# Mutating a minibinder against an Oligoflexus response regulator

The target is a response regulator from Oligoflexus, possibly a single domain of it.

Target sequence: MKRVLLIDDDPVFTSIATQACRDYGFEIESVPSLTQFKLQSLDGYDAFMVDYDLEDGTGDQVLEFLTENKIDRPVAMISATNHVEDADSTVILHPYTFVSKWQDTESFFQELQKVL

Starting minibinder: MSLLEEAEKKMLIFKDLLERSGIEVLSVEQEESEKRVLFIIRMEENILDIIGDKKTGKVEVRTRPAN

Backbone model:
Amino acid sequence: MKRVLLIDDDPVFTSIATQACRDYGFEIESVPSLTQFKLQSLDGYDAFMVDYDLEDGTGDQVLEFLTENKIDRPVAMISATNHVEDADSTVILHPYTFVSKWQDTESFFQELQKVL
Amino acid sequence: MSLLEEAEKKMLIFKDLLERSGIEVLSVEQEESEKRVLFIIRMEENILDIIGDKKTGKVEVRTRPAN
């Protein structure tokens, strides 16, 4: 069972993800913001799922914080449907893989199993 | 599959996921305009929109607070 911290302010997505994840070998806890993420004890998590757009920042700032705190764990950057991150991102402070957010549960968690 | 059919399929998937997650779905509405097909899933505190964009042929999902 992998413990994952989800950073996402969408209560509908977080409810679906936290309810469905156990069937796929994940245990998901969520925080709704970059500010709340920075207050977490990060040592207990095996992986992170980060919403690309946060109300109080961006997913890049989560990556920066992980690098600054020397957290060497996999990250899935989640985005809305049909959003494709271009290769024009110039600096990657922490490795990540994009995963489309609004998929059926089996497809979503099967993709996460491959990358986390 | 048409844009309407794709959006409707996604609406049915998410309606089922919401109900299986213990979230009561209060209503589902369908709207169509020249620019888009829209399904609106209403819950007590939140709304999930499924938006088919007729220009791009793509289906998006968005959420917002219920008013």

Every structure and binding outcome here is predicted by computer rather than measured.

## Leucine 17 to glutamine

Changing leucine 17 to glutamine gives a better predicted binder, which becomes the running best. Leucine, in the binder's first helix, rests against target Thr105, while glutamine only grazes Thr105 and Ile16. These lighter contacts do not explain the gain, though a polar amide may suit the threonine's surroundings.

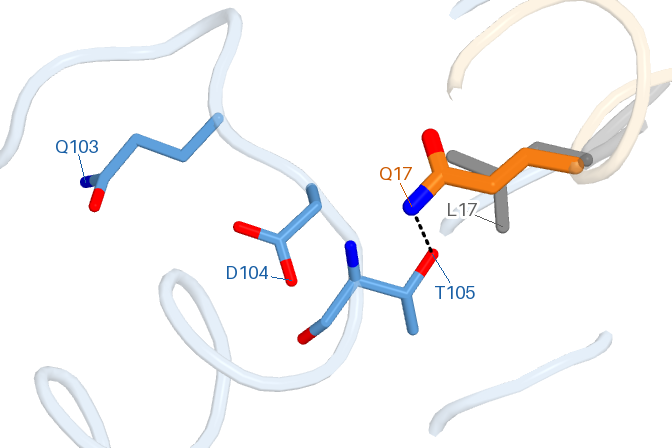
Leucine 17 (old, gray) to glutamine (new, orange), with target Gln103, Asp104 and Thr105 in blue. The close-ups each come from a single predicted structure, whose polar contacts are dashed; the text goes by what most predictions agree on, which may be fewer bonds.

## Serine 21 to aspartate

With serine 21 changed to aspartate, predicted affinity falls sharply. Serine, a helical turn further along, lies against target Gln19, but the variant cannot be placed reliably. A negative charge may be costly to bury here.

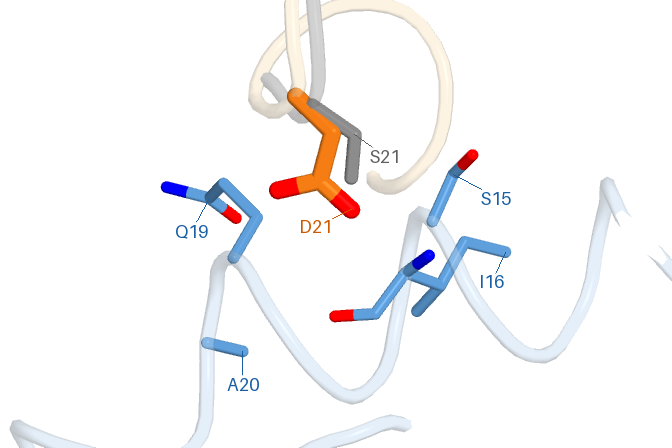
Serine 21 to aspartate, overlaid on the earlier pose, with target Ser15, Ile16, Gln19 and Ala20.

## Valine 61 to glutamine

Replacing valine 61 with glutamine makes a poorer predicted binder. Both side chains reach target Trp102 from the binder's fourth strand, but the aromatic ring probably prefers a nonpolar neighbour.

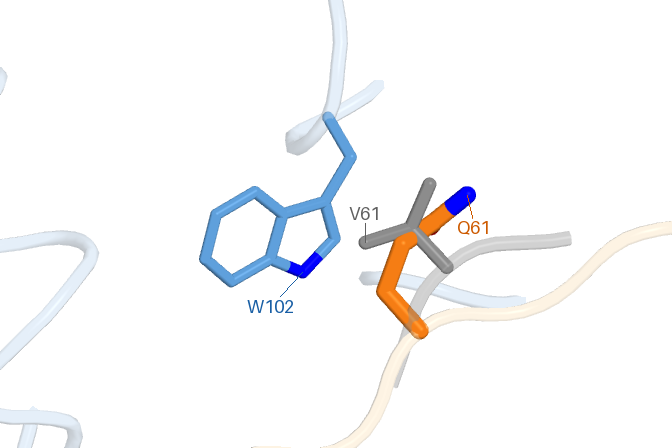
Valine 61 to glutamine, beside target Trp102.

## Serine 21 to glutamine and methionine 43 to arginine

Serine 21 to glutamine, together with methionine 43 to arginine, is predicted to bind much more weakly. The originals contact target Gln19 and, from a binder loop, Val12; the variant has no dependable binding arrangement. Arginine beside a hydrophobic valine is a plausible problem, but either mutation could be responsible.

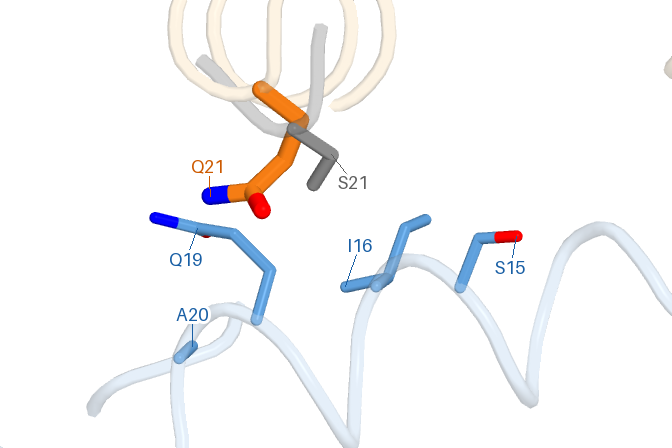
Serine 21 to glutamine, overlaid on the earlier pose, with target Ser15, Ile16, Gln19 and Ala20.

## Glutamine 17 to glutamate and methionine 43 to glutamate

Predicted affinity drops steeply on changing both glutamine 17 and methionine 43 to glutamate. Light contacts with target Ile16 and Thr105, and packing against Val12, give way to an uncertain complex. The new charges may be repelled by target Asp104 and Asp10, though their effects cannot be separated.

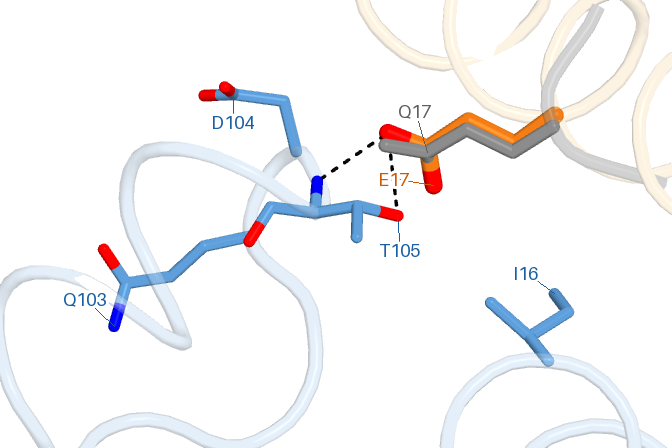
Glutamine 17 to glutamate, near target Ile16, Gln103, Asp104 and Thr105.

## Threonine 63 to valine

Threonine 63 to valine yields a far poorer predicted binder. From the fourth strand, threonine hydrogen-bonds to target Asp10 and nestles against Val12 and Trp102. Valine has nearly the same shape but no hydroxyl, and the variant finds no reliable position, suggesting that this hydrogen bond is an anchor.

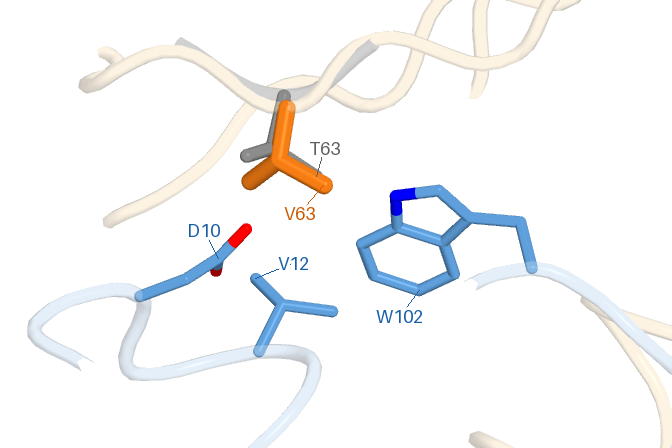
Threonine 63 to valine, overlaid on the earlier pose, with target Asp10, Val12 and Trp102.

## Leucine 48 to methionine

When leucine 48 becomes methionine, predicted affinity rises, and this variant takes over as the running best. Both residues meet target Trp102 from the third strand. The contact partner is unchanged, but flexible, sulfur-containing methionine may fit the ring more closely.

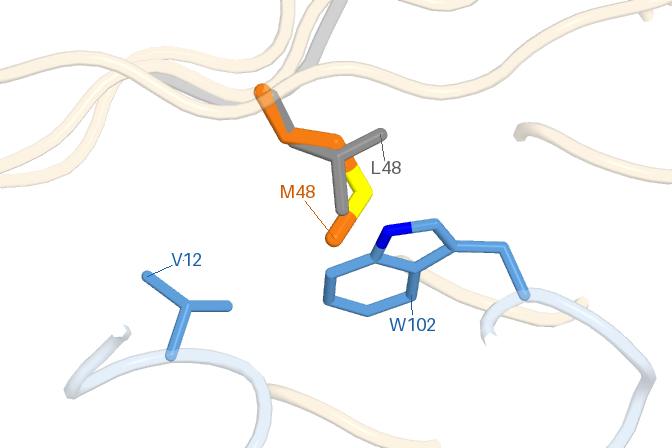
Leucine 48 to methionine, with target Val12 and Trp102.

## Lysine 10 to leucine and arginine 20 to asparagine

Combining lysine 10 to leucine with arginine 20 to asparagine lowers predicted affinity. In the first helix, lysine hydrogen-bonds to the backbone of target Trp102 and arginine brushes Gln19. Neither replacement keeps a consistent contact, and binder Phe14 loses target Ile16. Leucine's side chain cannot donate a hydrogen bond, but this pair alone cannot assign the loss.

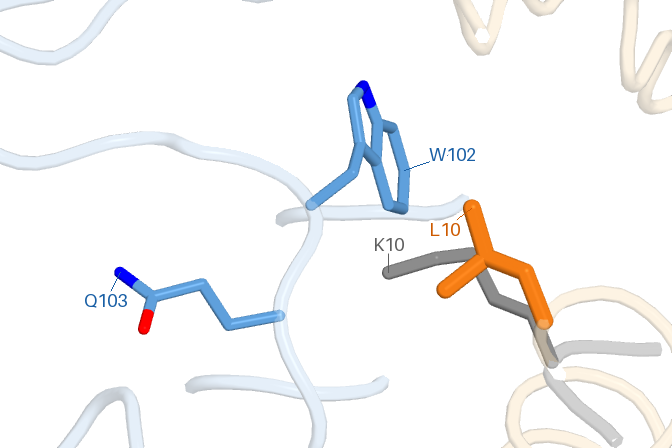
Lysine 10 to leucine, near target Trp102 and Gln103.

## Isoleucine 13 to leucine and serine 21 to proline

The variant with isoleucine 13 to leucine and serine 21 to proline is predicted to bind far more weakly. The originals touch target Asp104 and Gln19, respectively; afterwards no placement is trustworthy. Proline may disrupt the helix, although leucine could also contribute.

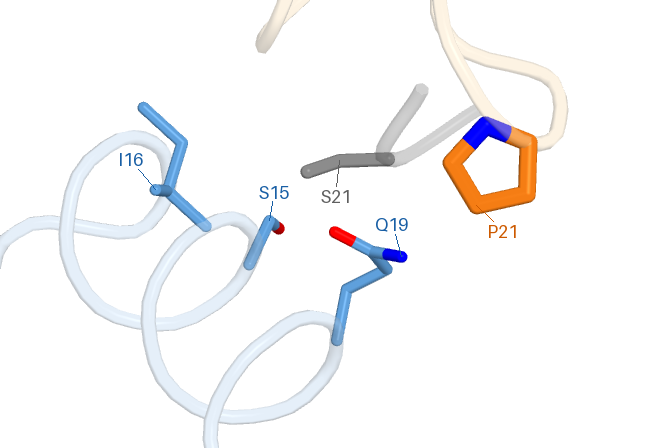
Serine 21 to proline, overlaid on the earlier pose, with target Ser15, Ile16 and Gln19.

## Phenylalanine 14 to lysine

Changing phenylalanine 14 to lysine causes a large fall in predicted affinity. Phenylalanine extends from the first helix to target Ile16 and Trp102, and with lysine the binder's position becomes uncertain. A charged chain probably substitutes poorly for a ring between hydrophobic residues.

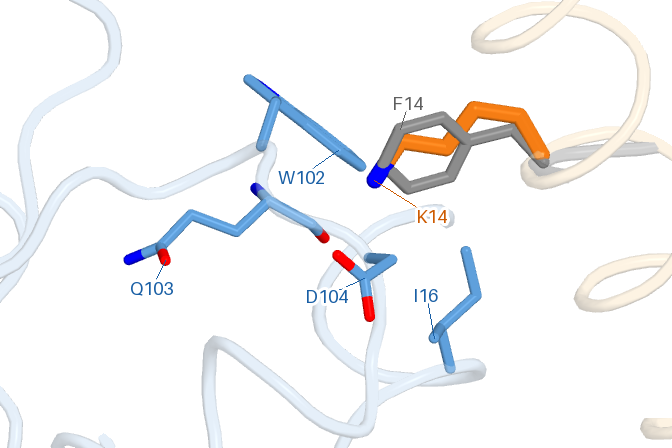
Phenylalanine 14 to lysine, overlaid on the earlier pose, with target Ile16, Trp102, Gln103 and Asp104.

## Leucine 18 to methionine

Leucine 18 to methionine makes a much poorer predicted binder. Leucine presses against target Ile16 from the first helix, whereas the variant has no convincing docking arrangement. Both are hydrophobic, so leucine's branched shape may be what matters.

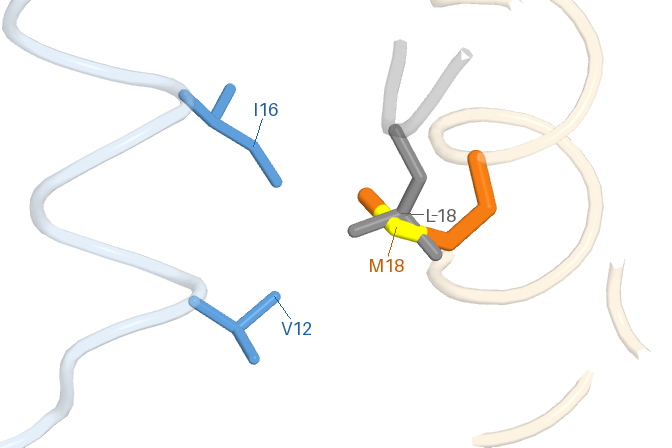
Leucine 18 to methionine, with target Val12 and Ile16.

## Glutamine 17 to leucine

Reverting glutamine 17 to leucine is predicted to weaken binding. In the running best, which now carries Met48, glutamine lies against target Thr105 and hydrogen-bonds to it. Leucine only skims that residue, and binder Phe14 loses target Ile16. The missing hydrogen bond may explain the decline.

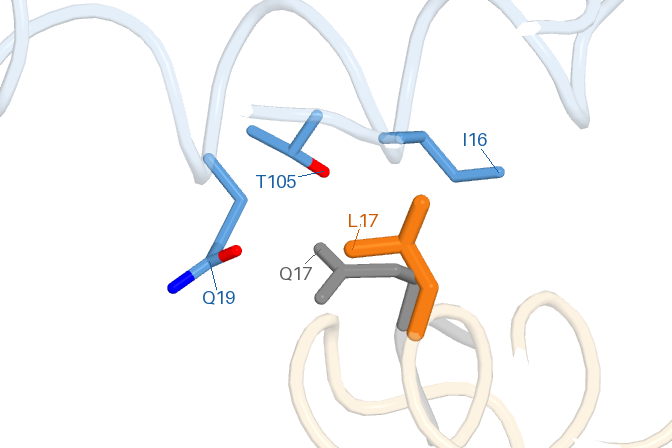
Glutamine 17 to leucine, with target Ile16, Gln19 and Thr105.

## Phenylalanine 14 to glutamine and leucine 18 to isoleucine

Predicted affinity plunges with phenylalanine 14 to glutamine plus leucine 18 to isoleucine. Both originals cover target Ile16, with phenylalanine also reaching Trp102, and the variant cannot be positioned with confidence. Each position has already proved sensitive alone, so either mutation could spoil the hydrophobic fit.

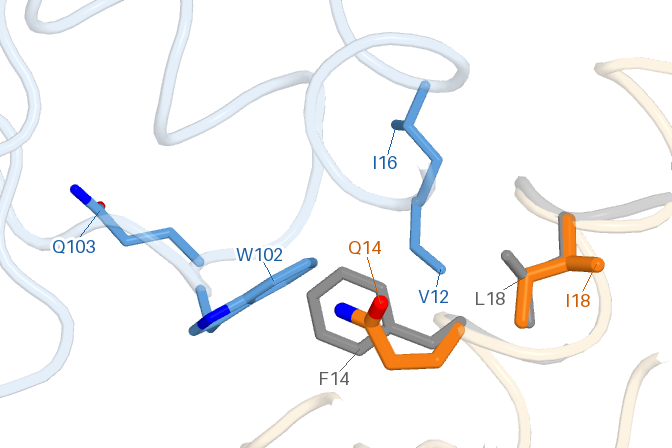
Phenylalanine 14 to glutamine and leucine 18 to isoleucine, overlaid on the earlier pose, with target Val12, Ile16, Trp102 and Gln103.

## Arginine 20 to asparagine

On its own, arginine 20 to asparagine leaves predicted affinity about level, so the running best keeps arginine. Either residue just brushes target Gln19. Binder Gln17 gains a hydrogen bond to the backbone of target Thr105, while binder Phe14 loses target Ile16. This result points to lysine 10 to leucine as the costly half of the earlier pair.

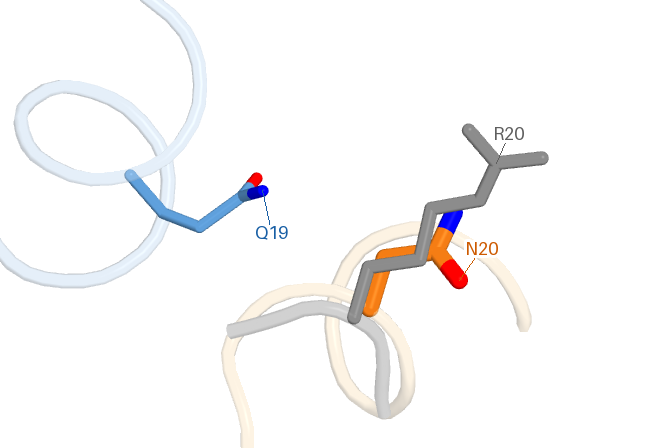
Arginine 20 to asparagine, beside target Gln19.

## Phenylalanine 14 to glutamate

With phenylalanine 14 changed to glutamate, the design is predicted to bind much more weakly. The ring that spans target Ile16 and Trp102 is gone, and no reliable complex emerges. Both charges fare badly here, suggesting a need for nonpolar surface.

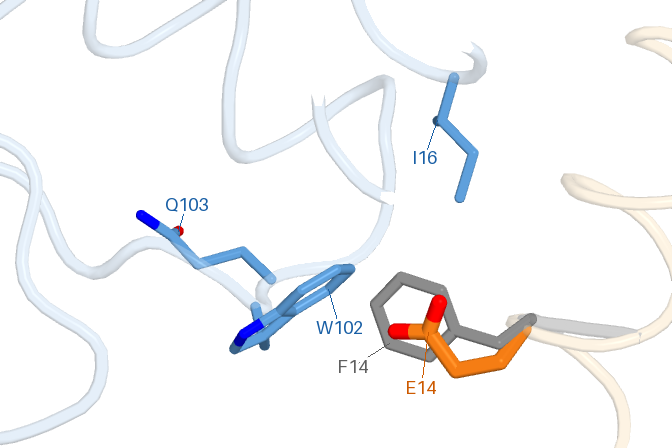
Phenylalanine 14 to glutamate, overlaid on the earlier pose, with target Ile16, Trp102 and Gln103.

## Glutamine 17 to alanine and serine 21 to alanine

Glutamine 17 to alanine, paired with serine 21 to alanine, gives a far better predicted binder and the new running best. Position 17 trades its hydrogen bond with target Thr105 for contact with Ile16. Position 21 keeps target Gln19 and adds Ser15, while binder Lys10 gains a salt bridge to target Asp104. Small, helix-favoring side chains may let the helix sit closer, though neither mutation can be credited alone.

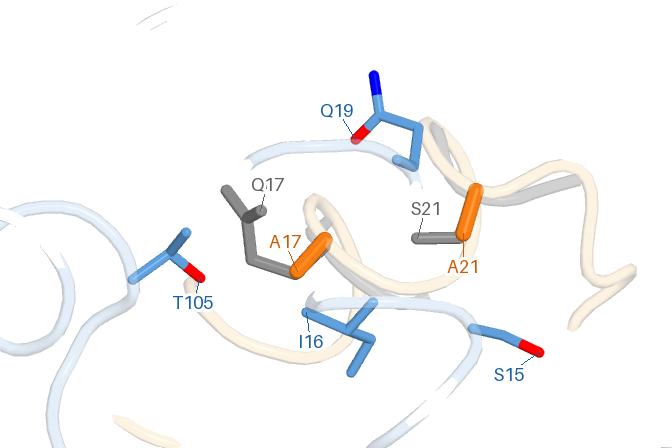
Glutamine 17 and serine 21 to alanine, with target Ser15, Ile16, Gln19 and Thr105.

## Alanine 21 to tyrosine

Predicted affinity falls when alanine 21 becomes tyrosine. Alanine touches target Ser15 and Gln19; the tyrosine residue meets Gln19 and Ala20 and forms a backbone hydrogen bond with Gln19. Binder Thr63 gains packing against target Asp10, but the Lys10 salt bridge disappears, and binder Phe14 and Ala17 both lose target Ile16. The bulky ring probably displaces the helix.

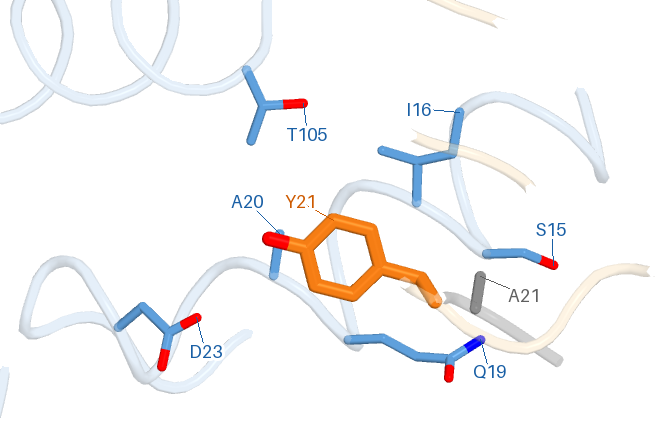
Alanine 21 to tyrosine, with target Ser15, Ile16, Gln19, Ala20, Asp23 and Thr105.

## Alanine 17 to isoleucine

Alanine 17 to isoleucine is a poorer predicted binder. Isoleucine retains target Ile16 and adds Asp104, but the Lys10 salt bridge is lost. Binder Phe14 trades target Ile16 for Gln103, and binder Ala21 shifts from target Ser15 to Ile16. As with leucine, hydrophobic bulk seems ill-suited to this position.

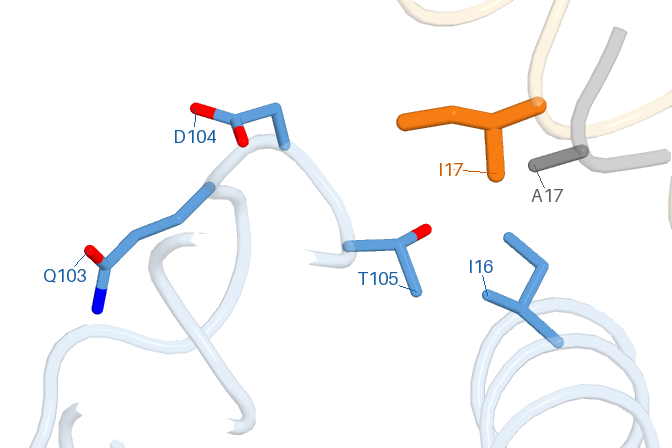
Alanine 17 to isoleucine, with target Ile16, Gln103, Asp104 and Thr105.

## The resulting design

The best design overall carries leucine 17 to alanine, serine 21 to alanine and leucine 48 to methionine. It is predicted to bind far more tightly than the starting minibinder, with a confidently modelled interface.

Final sequence: MSLLEEAEKKMLIFKDALERAGIEVLSVEQEESEKRVLFIIRMEENIMDIIGDKKTGKVEVRTRPAN

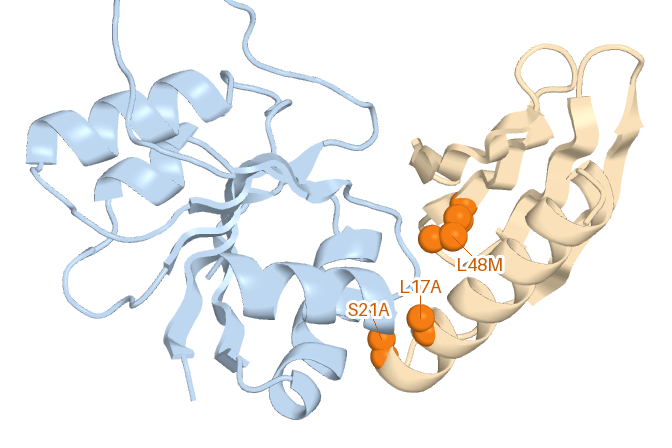
The whole final complex, with the target in pale blue, the binder in pale orange and side chains that differ from the start as orange spheres.

## What this target wants

The predictions favor hydrophobic cover for target Trp102, Ile16 and Val12. On the binder, that means phenylalanine at 14, leucine at 18, methionine at 48 and valine at 61. Binder Met43 and Asn46 also meet target Val12, and binder Ile13 meets target Asp104, but none is tested alone.

The favored polar anchors are binder Thr63, whose hydroxyl engages target Asp10, and binder Lys10, which reaches the Trp102 backbone and Asp104. Alanines at binder positions 17 and 21 together suit the target helix bearing Ser15, Ile16 and Gln19, while position 20 tolerates asparagine.

The predictions disfavor charge at binder position 14, aspartate or tyrosine at 21, bulky hydrophobic residues at 17 and glutamine at 61. Even conservative swaps, such as methionine at 18 or valine at 63, carry a large predicted cost.